User: The target is a heat-shock protein from unclassified Candidatus Omnitrophota, possibly a single domain: MWRFIMENEILKPTVCPNVLVKHDDKNEGLDVEVDLPAVDKNKIDLTLGESGFCVYAERDDEKYEGCFHLAHLVNKNKAKAKYENGLLKFNVPFKESIKEKNIRIE

The starting binder is a nanobody: EVKLVESGGGLVQPGGSLRLSCAASGSISRIHIVGWYRQTPGKQRDLVADIFRNGVTNYGDSVKGRFTISRDNTKNTVYLQMNSLKPEDTAVYYCYGLGMGSGEYWGQGTQVTVSS

In silico complex, binder last:
Amino acid sequence: MWRFIMENEILKPTVCPNVLVKHDDKNEGLDVEVDLPAVDKNKIDLTLGESGFCVYAERDDEKYEGCFHLAHLVNKNKAKAKYENGLLKFNVPFKESIKEKNIRIE
Amino acid sequence: EVKLVESGGGLVQPGGSLRLSCAASGSISRIHIVGWYRQTPGKQRDLVADIFRNGVTNYGDSVKGRFTISRDNTKNTVYLQMNSLKPEDTAVYYCYGLGMGSGEYWGQGTQVTVSS
């Protein structure tokens, strides 16, 4: 009598991606890099809120999934993202509370 | 379809307390960040508080120390305990959710009025 080992329900392992967050050069927003090696660009889902973001991505043998807190509130509507060489990169400006150095004129 | 339904708003005197509830119908497992925004007439919605699925919380500066957000994943419900209420807390309070691939979810709003 044959017994089959059924692996039809093997779920891909879920991995939390590595993330690097830095202030940008002008200290006007955040530069974010998410390490997503060998994913299908068309299966990347980046969802940005004012206090954090969530990323989901798939490749043949793994899923990447994670939500990450941002230490500053951000303007989610002005984020721009690119995926190149296994990295998802985006910049997002701080939520607008603009009080930069004003030169006082008498 | 996920729907967010607020309750607990009302009229309260300064210094008083209210507890808002936001119940999610449908699969809340797709909502990773859930919380509260508030809006006064003529102004943009401002973040009051939110909570991540993993328990991380954020608060707006004007409510820190007075408001507490919590999440009951077994009941698909988020609570906002509002203490030491001030007239400037008067607003429509909206439940808000953010999920992977689903975008944003908003409730219909509940009025909170803090007045003598």

Where do they meet?

Model: On target strands carrying Asp45 to Leu48, Gly52 to Tyr56 and Glu65 to His69, plus loop residues including Glu50, Ser51 and Lys76. Numbering is sequential along each chain, with no antibody scheme. All structures and binding outcomes here are computed estimates, and none has been measured.

User: Each round mutates the best binder so far, the parent sequence. Is aspartate in place of Phe52, with phenylalanine in place of Tyr96, a downgrade?

Model: Yes, a large predicted downgrade. Phe52, in CDR2, lies against target Gly52, Cys67, Phe68 and His69, while Tyr96, in CDR3, grazes target Gly49. The variant has no reliable pose. A small charged residue may suit the ring's patch poorly, though the mutations are not separated.

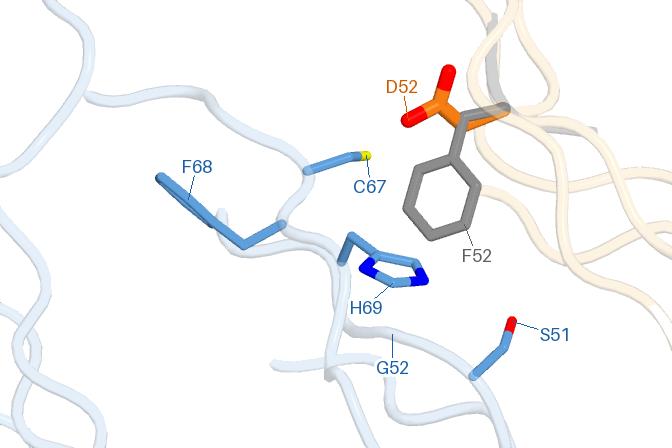
Aspartate in place of Phe52, overlaid on the parent's pose near target Cys67 and His69, with old side chains gray, new orange and target residues blue. In every panel, a dashed line is a polar contact in that particular model; some don't hold up in repeat predictions, and the text doesn't count them.

User: What is the expected outcome of threonine in place of Phe52?

Model: Probably diminished binding, with no dependable pose. This mutation stands alone, suggesting that threonine is too small to cover the ring's patch.

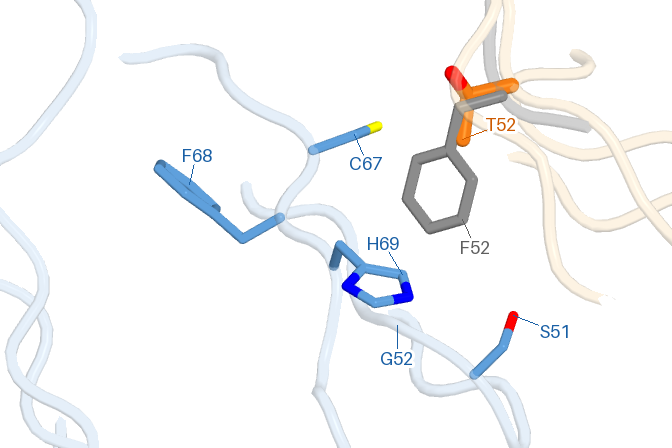
Threonine in place of Phe52, overlaid on the parent's pose near target Gly52, Cys67 and His69.

User: With leucine in place of Ile33 and aspartate in place of Met100, does the nanobody bind less well?

Model: Yes, less well in the prediction, and its placement is uncertain. Ile33, in CDR1, only brushes the target, but Met100, in CDR3, rests on target Cys54, Tyr56 and Glu65. Aspartate might be repelled by that glutamate.

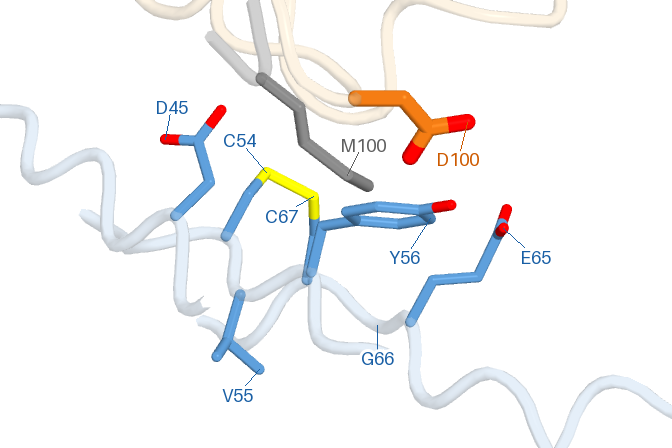
Aspartate in place of Met100, near target Asp45, Tyr56 and Glu65.

User: Following proline in place of Ile33, tyrosine in place of Asp50, valine in place of Leu98 and tyrosine in place of Glu104, how does binding compare?

Model: It is predicted to be far worse, without a trustworthy pose. In the parent, Asp50 hydrogen-bonds to target Ser51, Leu98 contacts target Thr47 and Leu48, and Glu104 forms a salt bridge with target Lys76. Any of these changes, or the proline, could be responsible.

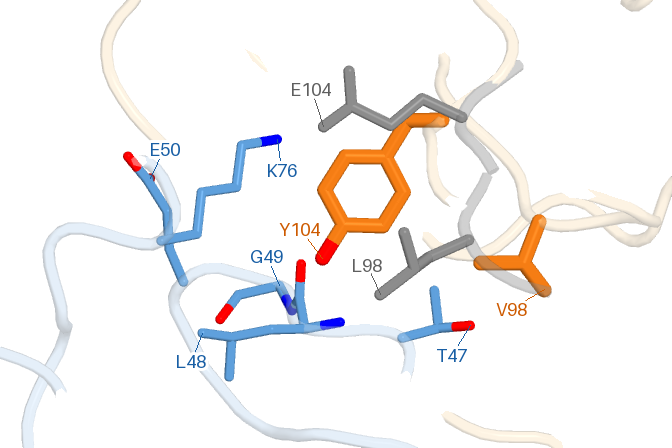
Valine in place of Leu98 and tyrosine in place of Glu104, overlaid on the parent's pose near target Thr47 and Lys76.

User: Is it a downgrade to put arginine in place of Phe52, leucine in place of Val56, serine in place of Gly99 and proline in place of Gly101?

Model: Yes, a steep one computationally, with no settled pose. Val56 shares target His69 with Phe52, and both glycines skim target Thr47. Losing the ring may hurt, as may stiffening CDR3.

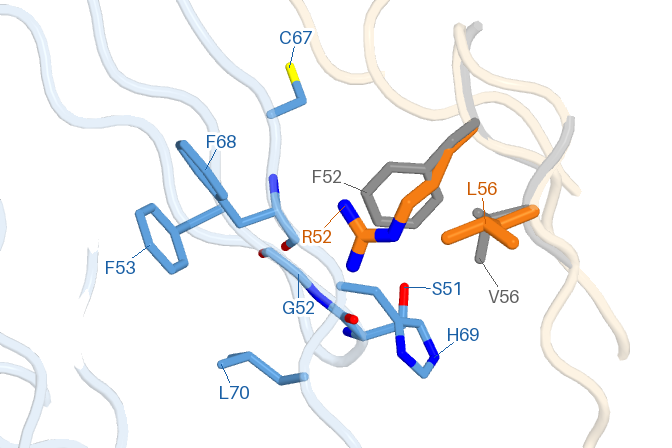
Arginine in place of Phe52 and leucine in place of Val56, overlaid on the parent's pose near target His69.

User: What is expected from threonine in place of Ile33 and histidine in place of Asn58?

Model: Probably much weaker binding, and no reliable pose. Asn58, in CDR2, hydrogen-bonds to target His69, while Ile33 lightly touches target Ser51, Gly52 and Cys54. These contacts do not reveal which mutation matters.

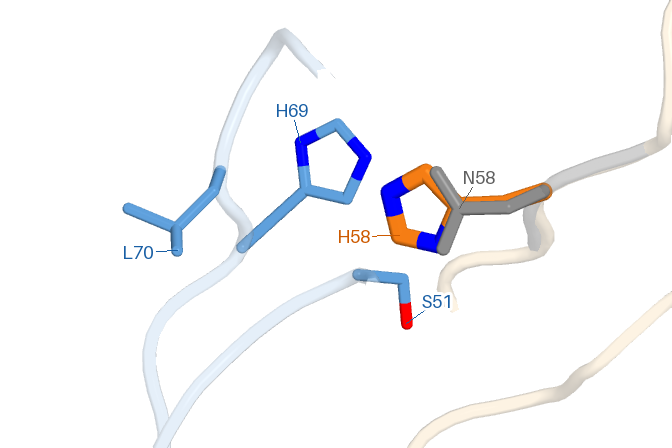
Histidine in place of Asn58, overlaid on the parent's pose near target Ser51 and His69.

User: Does histidine in place of Asp50 bind less well?

Model: Yes, far less well by prediction, with the pose unresolved. Aspartate's compact carboxylate hydrogen-bonds to target Ser51, and a bulkier ring probably cannot reproduce that fit.

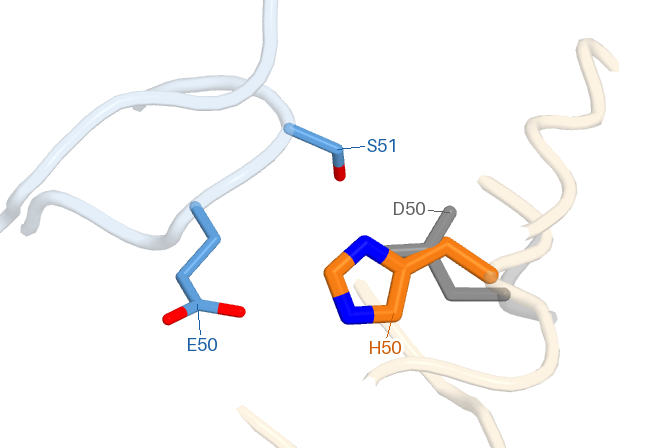
Histidine in place of Asp50, overlaid on the parent's pose near target Glu50 and Ser51.

User: Following glutamine in place of His32 and isoleucine in place of Leu98, how does the binder compare?

Model: It is predicted to bind far better, and becomes the parent sequence. His32, in CDR1, touches target Cys54 and Cys67, whereas glutamine touches Cys54 and Thr47. Ile98 keeps target Thr47 but leaves Leu48. The pose shifts: binder Asn54 gains a hydrogen bond to the target's Cys67 backbone, while Phe52 and Val56 lose their packing on target His69. The gain may come from this reseating, with neither mutation isolated.

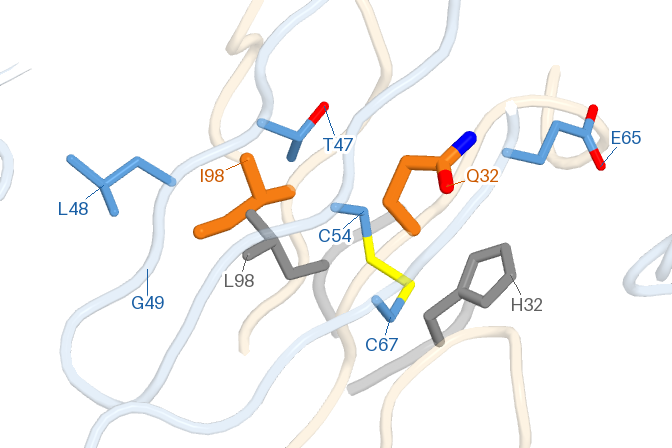
Glutamine in place of His32 and isoleucine in place of Leu98, near target Thr47 and Cys54.

User: Should glutamine in place of Tyr96 be considered a downgrade?

Model: No, essentially a lateral move in the prediction, so the parent stays. Tyr96 now hydrogen-bonds to target Lys76, which glutamine only grazes, so that bond seems dispensable.

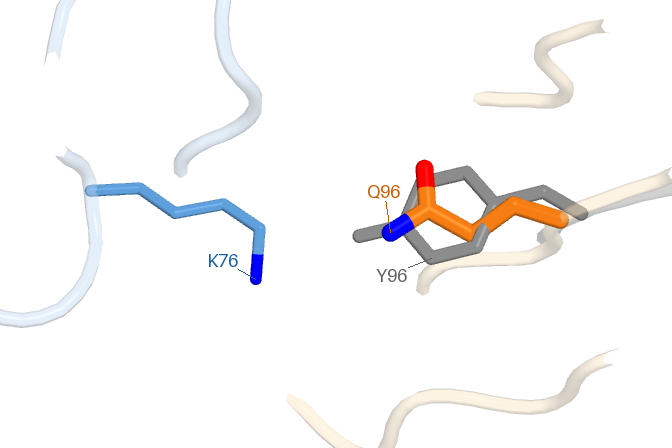
Glutamine in place of Tyr96, near target Lys76.

User: What is the expected outcome of isoleucine in place of Tyr96?

Model: Probably diminished binding. Isoleucine makes no lasting target contact, and the binder's framework Tyr37 loses its hydrogen bond to target Glu50. Since glutamine is tolerated, the trouble may be a branched, nonpolar side chain here.

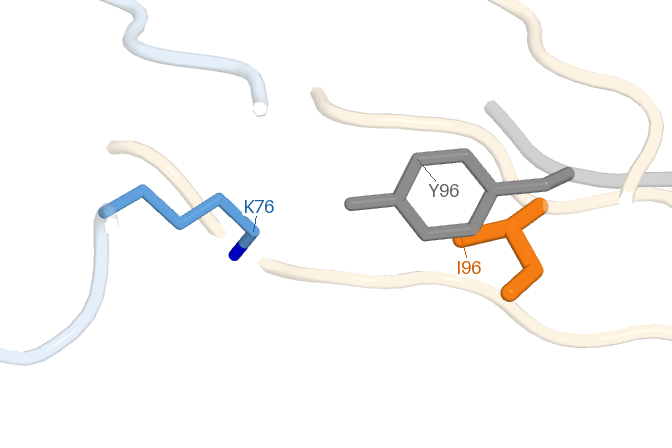
Isoleucine in place of Tyr96, near target Lys76.

User: Is binding weaker with lysine in place of Arg53, isoleucine in place of Val56, tyrosine in place of Asn58 and arginine in place of Met100?

Model: No, it is predicted to be stronger, and all four carry forward. Lys53 turns a glancing contact into a salt bridge with target Glu65. Ile56 reaches target Cys67, Phe68 and His69, where valine has no stable contact. Tyr58 keeps target Ser51 and trades the His69 hydrogen bond for packing on Leu73. Arg100 retains methionine's contacts with target Asp45 and Tyr56, adding a salt bridge to Asp45.

Binder Phe52 also gains target Phe53 and His69, and binder Thr57's backbone bonds to that histidine. Charge pairing and fuller packing plausibly both help, but the credit cannot be divided.

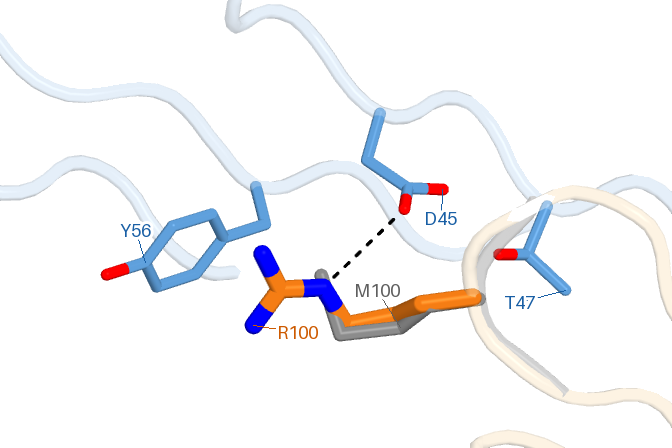
Arginine in place of Met100, near target Asp45 and Tyr56.

User: Following glutamine in place of Ser102, how does binding compare?

Model: It improves in the model, giving a new parent sequence. Serine, in CDR3, has no consistent target contact. Glutamine packs against target Leu48 and hydrogen-bonds to its backbone, apparently because the longer side chain can reach that strand.

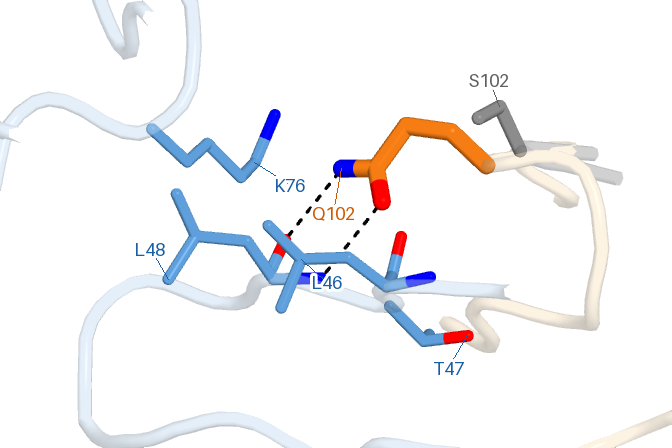
Glutamine in place of Ser102, near target Thr47 and Leu48.

User: Is alanine in place of Phe52, with alanine in place of Gly101, a downgrade?

Model: Yes, a predicted downgrade. Ala101 preserves the backbone bond to target Asp45, but Ala52 keeps only target Cys67 from the ring's broad patch. Ile56 loses target Phe68, and Thr57 its bond to target His69. Ile33's new contact with target Cys54 seems insufficient compensation.

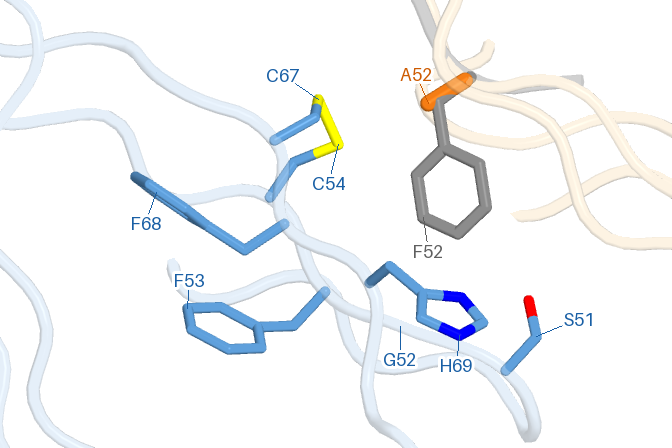
Alanine in place of Phe52, near target Phe53, Cys67 and His69.

User: What is expected from valine in place of Thr57 and lysine in place of Arg100?

Model: Probably unchanged binding, and the parent stays. Val57 still bonds to target His69 through its backbone. Lys100 keeps the packing on target Asp45 and Tyr56 but lacks arginine's salt bridge, which in this parent goes to target Glu65. That bridge may be nonessential.

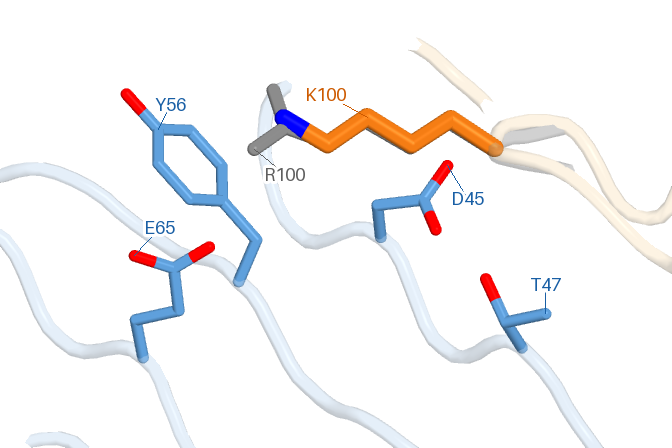
Lysine in place of Arg100, near target Asp45, Tyr56 and Glu65.

User: Do valine in place of Phe52 and valine in place of Tyr96 weaken binding?

Model: Yes, greatly, according to the prediction. Val52 touches only target Cys67, and Val96 gives up target Lys76. Again Ile56 and Thr57 lose their holds on target Phe68 and His69, respectively, suggesting that the ring supports its CDR2 neighbors.

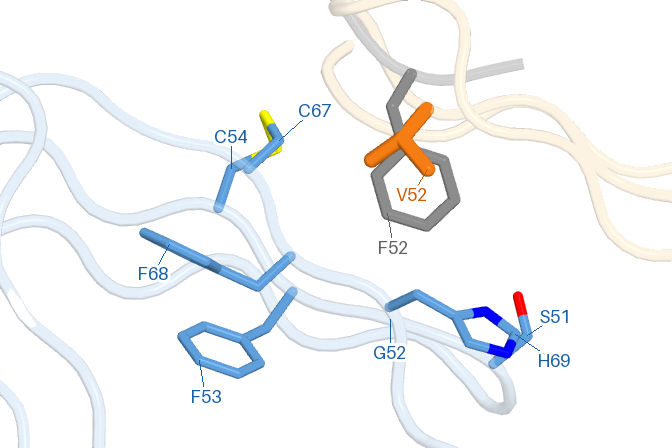
Valine in place of Phe52, near target Cys54, Cys67 and His69.

User: How does the binder compare following leucine in place of Ile56, asparagine in place of Ile98, aspartate in place of Gln102 and alanine in place of Glu104?

Model: Its modelled binding is worse. Leu56 loses target Cys67, Asp102 loses target Leu48, Ala104 forfeits the salt bridge to target Lys76, and Gly101 its bond to target Asp45. Asn98 picks up the target's Leu48 backbone and binder Arg30 pairs with Asp45, but the losses seem to dominate.

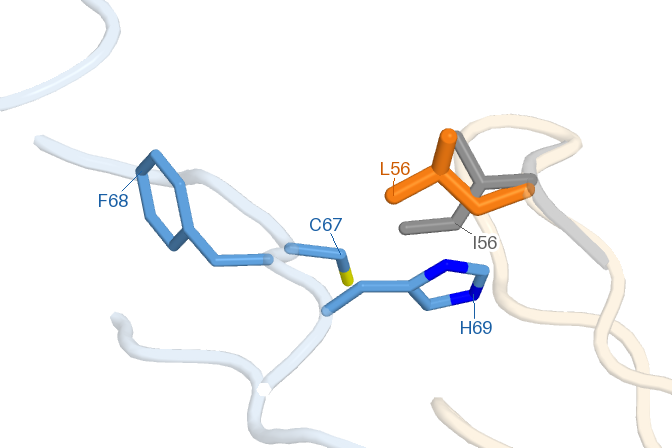
Leucine in place of Ile56, near target Cys67, Phe68 and His69.

User: Is isoleucine in place of Phe52, with tyrosine in place of Glu104, a downgrade?

Model: Yes, a large computed downgrade. Ile52 retains only target Gly52 and Cys67, and Tyr104 leans on target Lys76 without pairing charges. Ile56 slips off target Phe68, while Thr57 and Gln102 lose their hydrogen bonds. Both mutations may contribute.

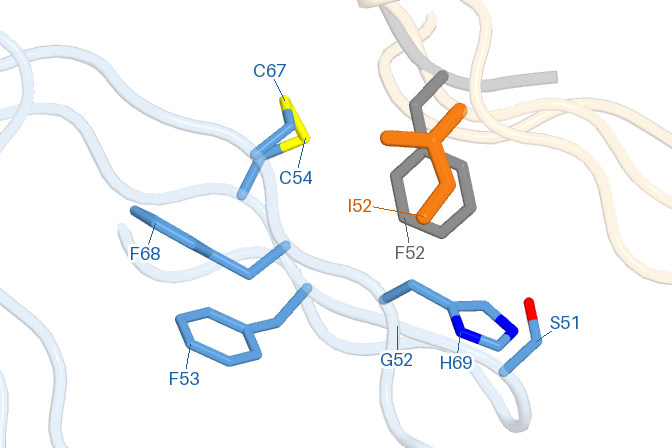
Isoleucine in place of Phe52, near target Gly52, Cys67 and His69.

User: What is the expected outcome of glutamate in place of Lys53 and proline in place of Gly99?

Model: Probably diminished binding. Glu53 touches target Cys67 but puts a like charge beside target Glu65, replacing the salt bridge. Pro99 still only skims target Thr47, where Gln32 and Ile33 gain contacts, but Gly101 and Gln102 lose target Asp45 and Leu48, respectively. Repulsion and a distorted CDR3 are both plausible.

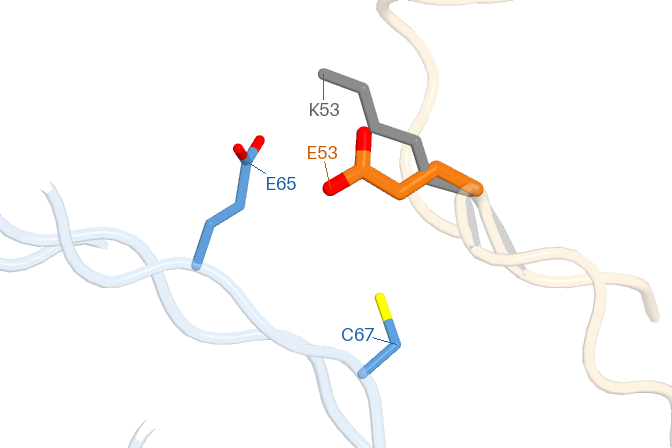
Glutamate in place of Lys53, near target Glu65 and Cys67.

User: Which design is best overall?

Model: The one carrying Gln32, Lys53, Ile56, Tyr58, Ile98, Arg100 and Gln102, with a confidently modelled interface and far better predicted binding than the start: EVKLVESGGGLVQPGGSLRLSCAASGSISRIQIVGWYRQTPGKQRDLVADIFKNGITYYGDSVKGRFTISRDNTKNTVYLQMNSLKPEDTAVYYCYGIGRGQGEYWGQGTQVTVSS

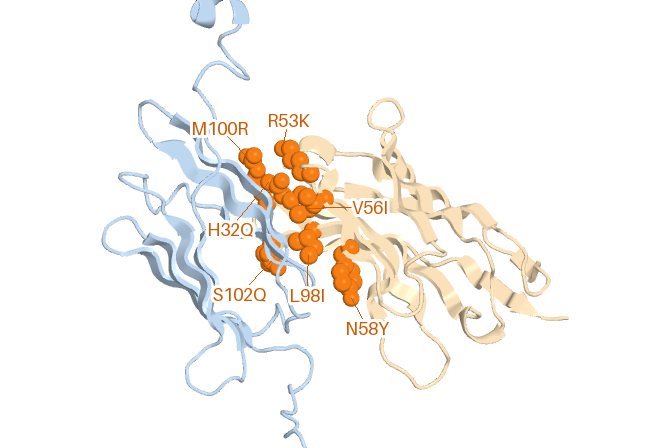
The final complex, target pale blue and binder pale orange, with side chains that differ from the start as orange spheres.

User: What does this target want from a binder?

Model: The predictions favor a CDR2 that covers target Cys67 to His69, with aromatic Phe52 beside hydrophobic Ile56, and a small hydrogen-bonding Asp50 facing target Ser51. They favor glutamine at binder position 102, long enough to reach the target's Leu48 backbone. With evidence only from combined mutations, they also favor Gln32 and Ile98 against target Thr47, Tyr58 against target Leu73, positive side chains at binder positions 53 and 100 near target Glu65 and Asp45, and Glu104 opposite target Lys76.

In the binder, they argue against smaller or charged residues at 52, bulk at 50, branched nonpolar residues at 96 and, more tentatively, acids at 53 or 100 and prolines replacing the CDR3 glycines.